The target is a DUF559 domain-containing protein from Candidatus Andersenbacteria, possibly one domain of a longer chain. Its site is a largely hydrophobic helical surface bordered by positively charged loops.

Target sequence: MPYVYTRKDIQEIRSTLRKRMTVPELVFWTAVRDRKLKGYKFRRQYSVGRYVVDFYCSQARLGIEIDGESHFVDDQKEYDNVRGEYISALGIKVLRYTNEEIMKNLNGVLQDIGTHLP

Starting minibinder: RILTMIHTHKGKEYNVSLRFNDDGTITFKIGDKELEADIDKGDLDKEFLYEAMRLLATLILSQ

A model of the two together, with the target as the first chain:
């Protein structure tokens, strides 16, 4: 079978190779990786059932999500409510920060997260 | 195609670069450290990118 890359194949290959973060996520990860925030271990892209949390600290059962403004559009409220109830039922608290908060107030974000780390 | 800046950390100057790759990612570099990230299609504001470079440089140099 000839091995030919179509446009869709290229996108899939990039998606497979793209275990990379957005810029605000990379900034946040660089600040917390290797136990740099109060000695707690954070994991990237943690699976909670069928949902994925951007960052997760198992010791504190604390999830972190970094969202762009697009998450505040219209018909996603029901999905977000169902997801939130599912994750909360597992005893996981999720803190959500905007890209702007990460880029313009990283220290404040880290301090806020720290108040949730026992 | 490439952004550069001088970042000062504890009195020492570092050359910092951010290269736009053909696959829609960027490569951040300071010294021998390289990091990659996806960039959103509308997120080409140079002020945003220079702030990201400054933050990453500070975080890496403080390790």
């Amino acid at each position: 079978m000839p091995y030919v890359y179509t446009r869709k194949d290229i996108q899939e290959i990039r998606s497979t190779l793209r275990k990379r973060m957005t810029v605000p996520e990379l900034v946040f990860w660089t600040a917390v990786r290797d136990r740099k925030l109060k000695g707690y271990k954070f994991r990237r892209q943690y699976s909670v059932g069928r949902y994925v949390v951007d960052f997760y600290c198992s010791q504190a059962r604390l999830g972190i999500e970094i969202d762009g403004e697009s998450h505040f559009v219209d018909d996603q409220k029901e999905y977000d409510n169902v997801r939130g109830e599912y994750i909360s039922a597992l005893g996981i608290k999720v803190l959500r920060y905007t890209n702007e908060e990460i880029m313009k107030n990283l220290n404040g974000v880290l301090q806020d997260i720290g108040t949730h780390l026992p | 195609r490439i952004l550069t800046m001088i970042h000062t950390h504890k009195g020492k100057e570092y050359n910092v670069s951010l290269r736009f790759n053909d696959d829609g990612t960027i490569t951040f570099k300071i010294g021998d450290k390289e990091l990659e990230a996806d960039i959103d299609k509308g997120d080409l504001d140079k002020e945003f990118l220079y702030e990201a470079m400054r933050l990453l440089a500070t975080l890496i140099l403080s390790q």

All structures and outcomes here are computational predictions about the interface, not measurements. Each variant is made from, and compared with, the best design so far, called the parent sequence.

Is L35N worth keeping for binding?

Prediction: No, binding declines sharply. The binder's Leu35, on a strand, rests against the target's Leu26, whereas asparagine makes no lasting contact. A polar amide probably suits this hydrophobic neighbour poorly.

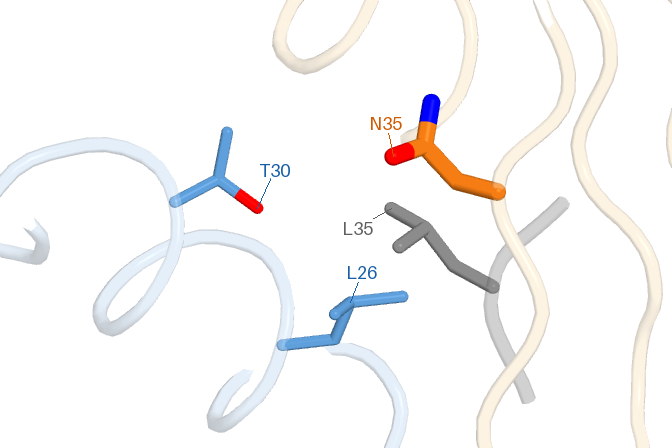
L35N near the target's Leu26 and Thr30, with the old side chain gray, the new orange and target residues blue. In every panel, a dashed line is a polar contact in that particular model; the text counts only contacts that most of the models share.

Is D23L+F48L+L59R+Q63L a downgrade?

Prediction: Yes, a large one, with no reliable docking arrangement. The mutations remove the binder's Asp23 salt bridge to the target's Arg20 and put a charge where Leu59 meets the target's Val27, Ala31 and Leu106. No single mutation can be blamed.

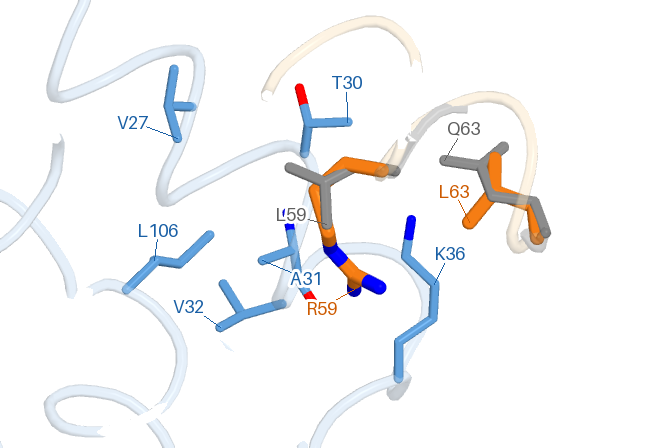
L59R and Q63L on the parent pose, near the target's Val27, Ala31 and Lys36.

How would a binder carrying F48T fare?

Prediction: Likely on par with the parent sequence. The binder's Phe48 covers the target's Val23, Pro24 and Met103; threonine only grazes Met103. The binder shifts and loses its salt bridges to the target's Arg20, but new contacts from its Ile39, Asp40 and Leu44 may compensate.

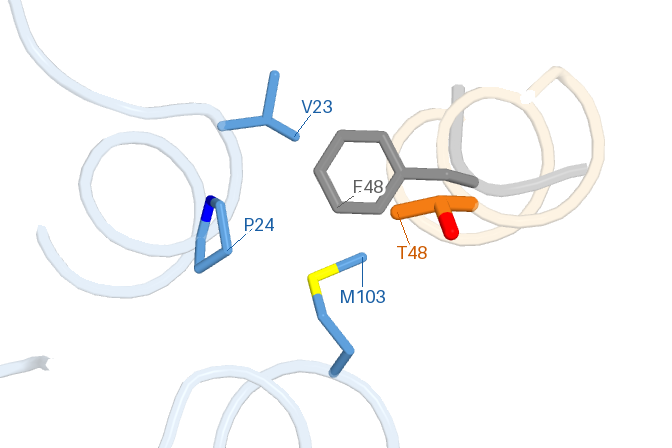
F48T near the target's Val23, Pro24 and Met103.

How does D23Y+A37L+D38W+L56F affect recognition of the target?

Prediction: Recognition suffers greatly, and the binder's placement becomes uncertain. The acids pairing with the target's Arg20 disappear, while bulkier side chains replace the binder's Ala37 and Leu56 against the target's Leu26. Crowding and lost charge pairing may both contribute.

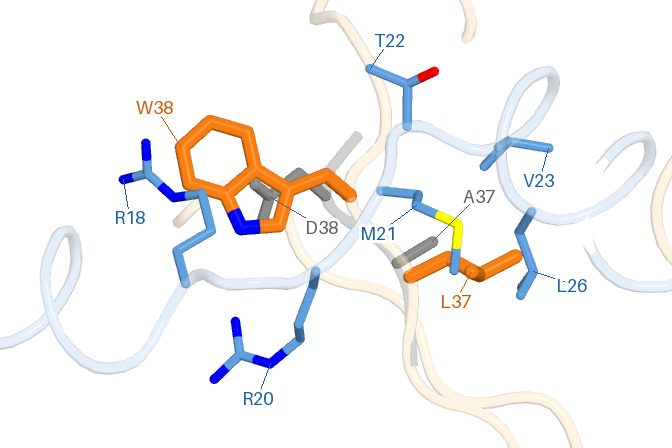
D38W and A37L on the parent pose, near the target's Arg20, Val23 and Leu26.

True or false: F48K+L55A+L59F+I60S weakens binding.

Prediction: True, severely, and no dependable complex emerges. These mutations rework the binder helix facing the target's Val27, Thr30 and Met103. Adding charge and reshaping its hydrophobic side chains together plausibly spoils the fit.

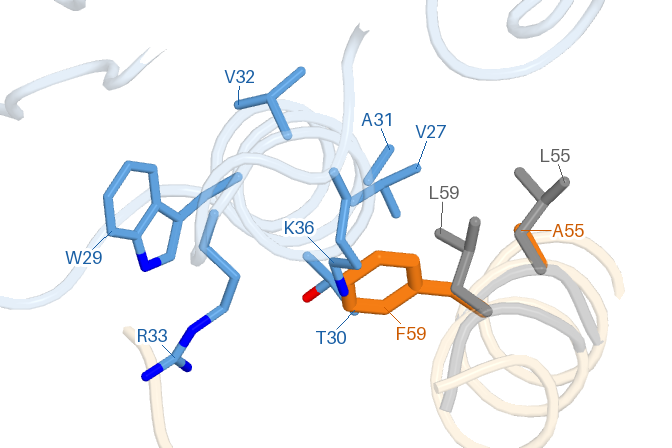
L59F and L55A on the parent pose, near the target's Val27, Thr30 and Ala31.

Would I26T be worth adopting?

Prediction: No, binding declines. The binder's Ile26 only brushes the target's Val23, and threonine loses that contact. The binder shifts, giving up its salt bridges to the target's Arg20. Since F48T tolerates a similar shift, Ile26 may matter by supporting the binder's own fold.

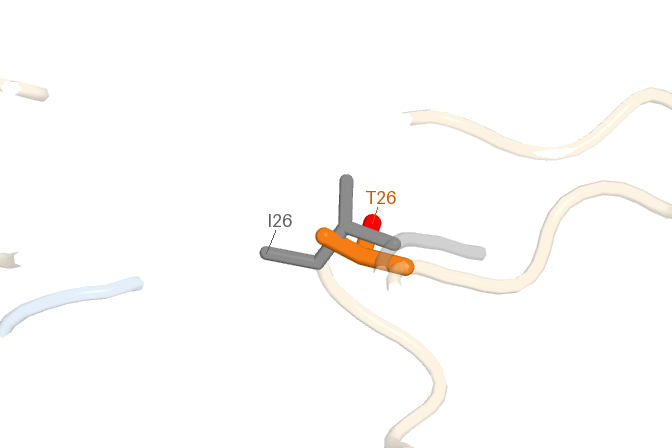
I26T, with the parent binder overlaid on the new pose and no target residue close enough to show.

Should T8E+D40K+K41E+L55A count as a downgrade?

Prediction: Yes. The binder's Leu55 lies against the target's Val27 and Met103, while alanine scarcely reaches Val27. The binder's new Lys40 meets the target's Thr22, and positions 8 and 41 make no stable contact. Lost hydrophobic packing is a plausible cause, though not isolated.

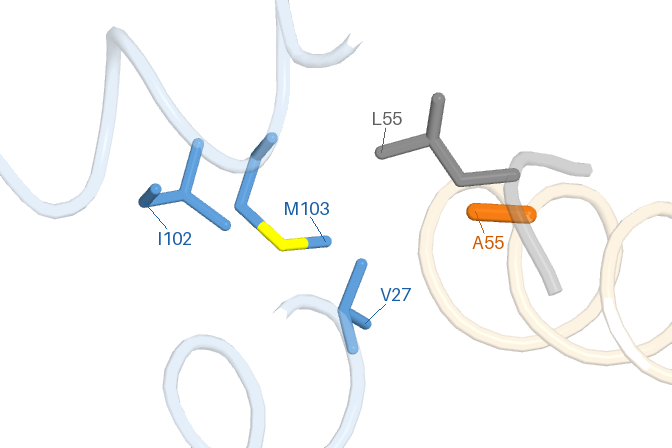
L55A near the target's Val27, Ile102 and Met103.

How would L56D compare with the parent sequence?

Prediction: Likely far worse, with no trustworthy bound position. The binder's Leu56 nestles against the target's Leu26, Val27 and Thr30. Aspartate would presumably bury a charge there without a partner, which is costly.

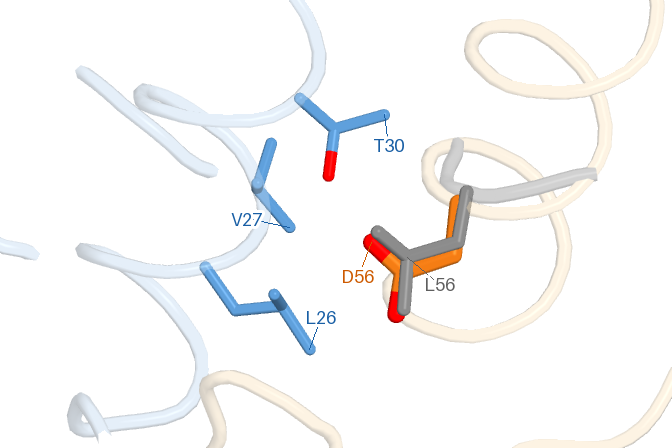
L56D on the parent pose, near the target's Leu26, Val27 and Thr30.

What does T25E+L35W+A37I+Q63L do to recognition?

Prediction: Recognition suffers badly, and the docking is unresolved. In the parent sequence, Thr25 touches the target's Arg20, Gln63 touches its Lys36, and Leu35 and Ala37 flank its Leu26. Enlarging that last pair may overcrowd the interface, although the mutations cannot be separated.

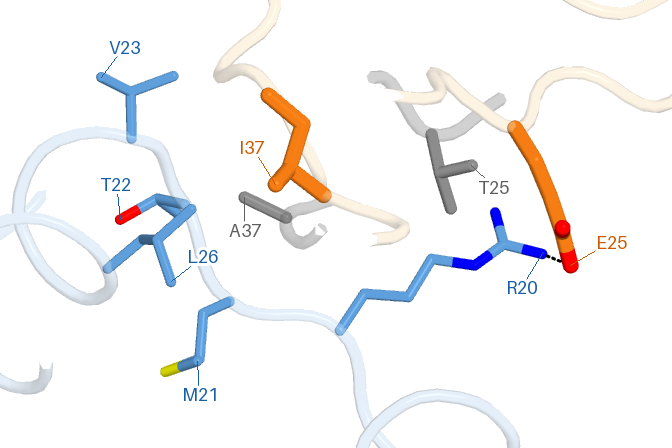
A37I and T25E near the target's Arg20, Val23 and Leu26.

True or false: I26Y makes a weaker binder.

Prediction: True, much weaker. Tyrosine contacts the target's Val23 more fully than isoleucine does, while the binder's Asp23 loses its salt bridge to the target's Arg20. These contacts hardly explain so large a drop; as with threonine, the binder's own packing may be disturbed.

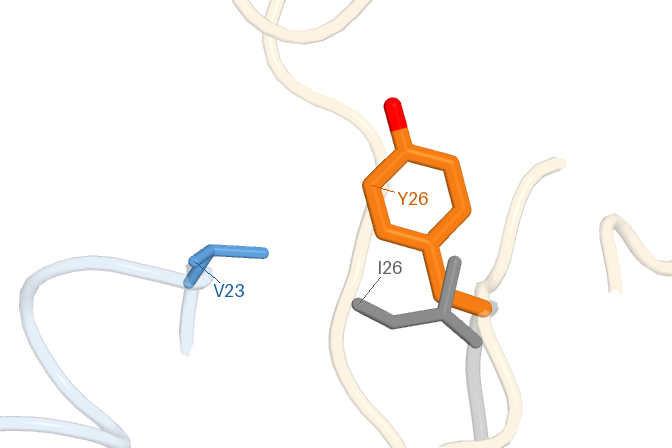
I26Y near the target's Val23.

Is L44Y worth keeping?

Prediction: Yes, binding improves. The binder's Leu44, in a loop, has no steady partner. Tyrosine lies against the target's Val23 and hydrogen bonds to its backbone, probably benefiting from both ring and hydroxyl. The binder shifts, trading its salt bridges to the target's Arg20 for contacts from its Ile39 and Asp40 to the target's Met21. This variant becomes the parent sequence.

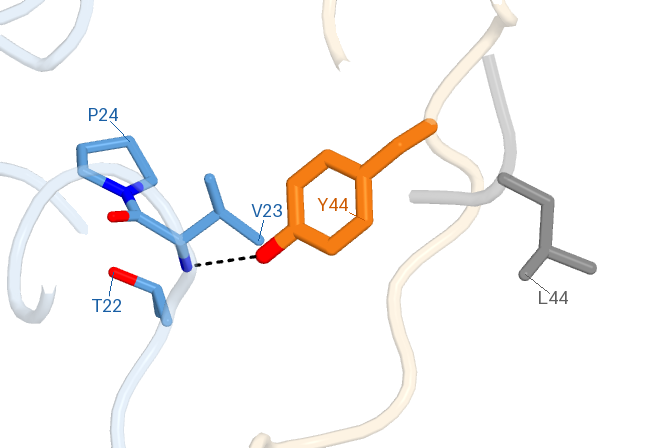
L44Y near the target's Thr22, Val23 and Pro24.

Is I2E+I39V+D40N+E51Q a downgrade?

Prediction: No, an upgrade. The binder's Gln51 keeps glutamate's contact with the target's Met103 and adds a hydrogen bond to its backbone, which an amide can donate. Binder positions 39 and 40 release the target's Met21, and position 2 stays uninvolved. Another shift restores the binder's Asp23 salt bridge to the target's Arg20. The credit belongs to the group, and all these mutations carry forward.

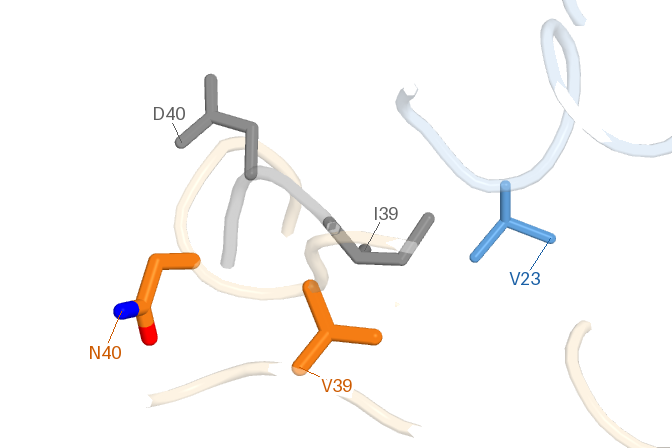
I39V and N-substituted position 40 (D40N) near the target's Val23, with the parent binder overlaid on the new pose.

How would a binder with L59T fare?

Prediction: Likely on par with the parent sequence, which stays. Threonine retains leucine's contacts with the target's Thr30 and Ala31 but loses Val27 and Leu106. A new hydrogen bond from the binder's Gln63 to the target's Thr30 backbone may offset that.

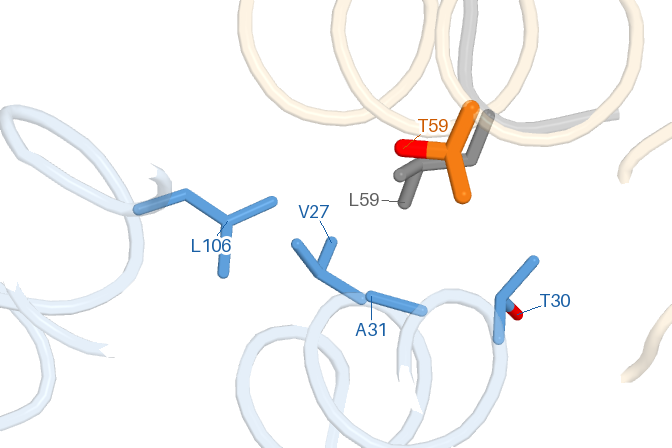
L59T near the target's Val27, Thr30, Ala31 and Leu106.

How does D23W affect recognition?

Prediction: Recognition looks essentially the same, so the mutation is not kept. The binder's Asp23 forms a salt bridge and a backbone hydrogen bond with the target's Arg20, which tryptophan merely skims. This pairing seems dispensable, perhaps because water competes for exposed charges.

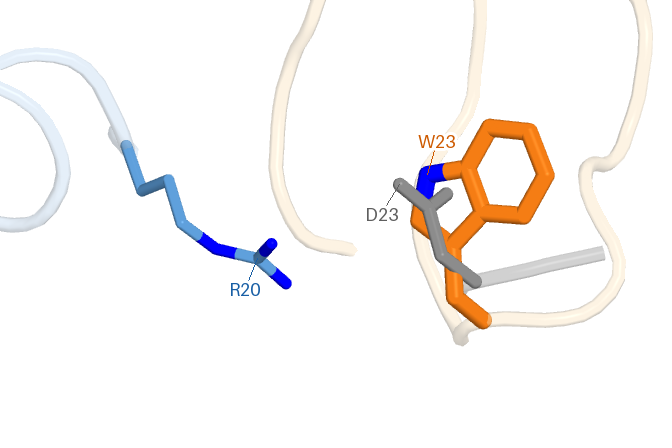
D23W near the target's Arg20.

True or false: D38S weakens binding.

Prediction: False; binding barely shifts, and the parent sequence stands. Serine drops aspartate's contact with the target's Arg20, keeps the backbone-to-backbone hydrogen bond with its Met21, and adds another bond to that backbone. The binder's main chain probably matters most here.

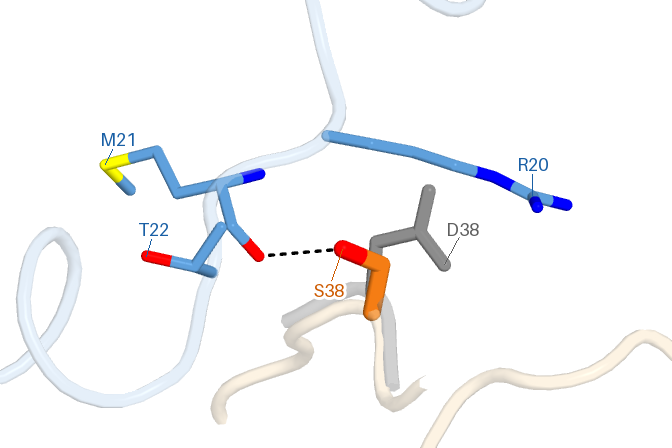
D38S near the target's Arg20, Met21 and Thr22.

Would L55M be worth adopting?

Prediction: Not especially; binding barely changes. Like leucine, methionine sits against the target's Val27 and Met103, and it also reaches Leu106. Either hydrophobic side chain appears to fill the space adequately, and leucine stays.

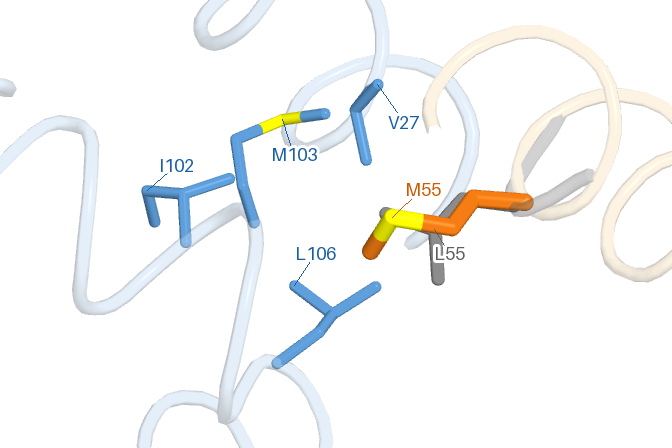
L55M near the target's Val27, Met103 and Leu106.

Should D38E+Y44L+L55Q+L59I count as a downgrade?

Prediction: Yes. Reverting the binder's Tyr44 removes its packing against the target's Val23 and Pro24. The binder's Glu38 loses the target's Arg20, and its Ile59 loses Val27. Its Gln55 hydrogen bonds to the target's Met103 backbone, but neither Gln55 nor Gln51 packs against that residue. Given the earlier gain from L44Y, the reversion probably contributes.

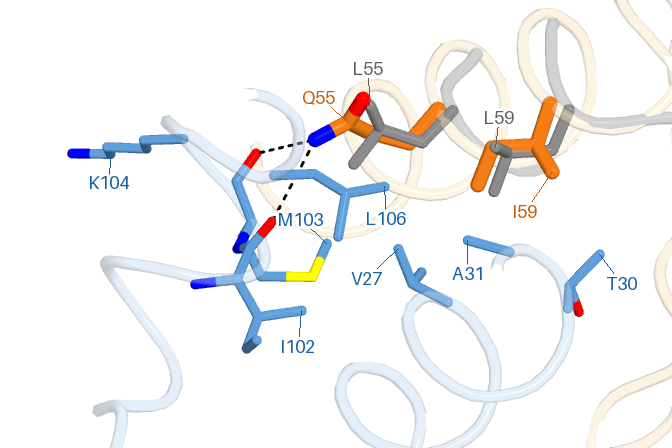
L59I and L55Q near the target's Val27, Thr30, Met103 and Leu106.

The best design overall carries I2E+I39V+D40N+L44Y+E51Q. Its predicted binding is far better than that of the starting design, and its interface is modelled with confidence.

Final sequence: RELTMIHTHKGKEYNVSLRFNDDGTITFKIGDKELEADVNKGDYDKEFLYQAMRLLATLILSQ

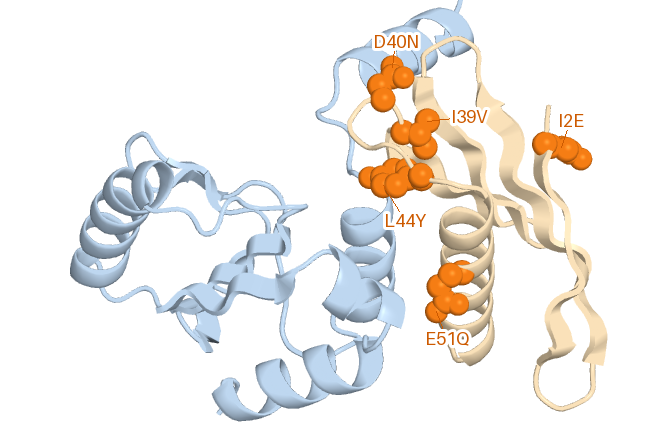
The final complex, with the target pale blue, the binder pale orange and side chains that differ from the start as orange spheres.

For this target, the predictions favor hydrophobic coverage of its Val23, Leu26, Val27 and Met103. On the binder, that means leucine at 35 and 56, leucine or methionine at 55, and tyrosine at 44. Isoleucine is preferred at 26 despite its slight contact. Small Ala37 and hydrogen-bonding Gln51 fit the best design, though neither is tested alone. Binder positions 48 and 59 also cover the site, yet each tolerates threonine.

At the edge, the predictions favor retaining the backbone pairing between binder position 38 and the target's Met21, while salt bridges to the target's Arg20 appear optional. They argue against a polar residue at binder position 35, a charge at 56, threonine or tyrosine at 26 and, less certainly, enlarging several side chains around the target's Leu26 at once.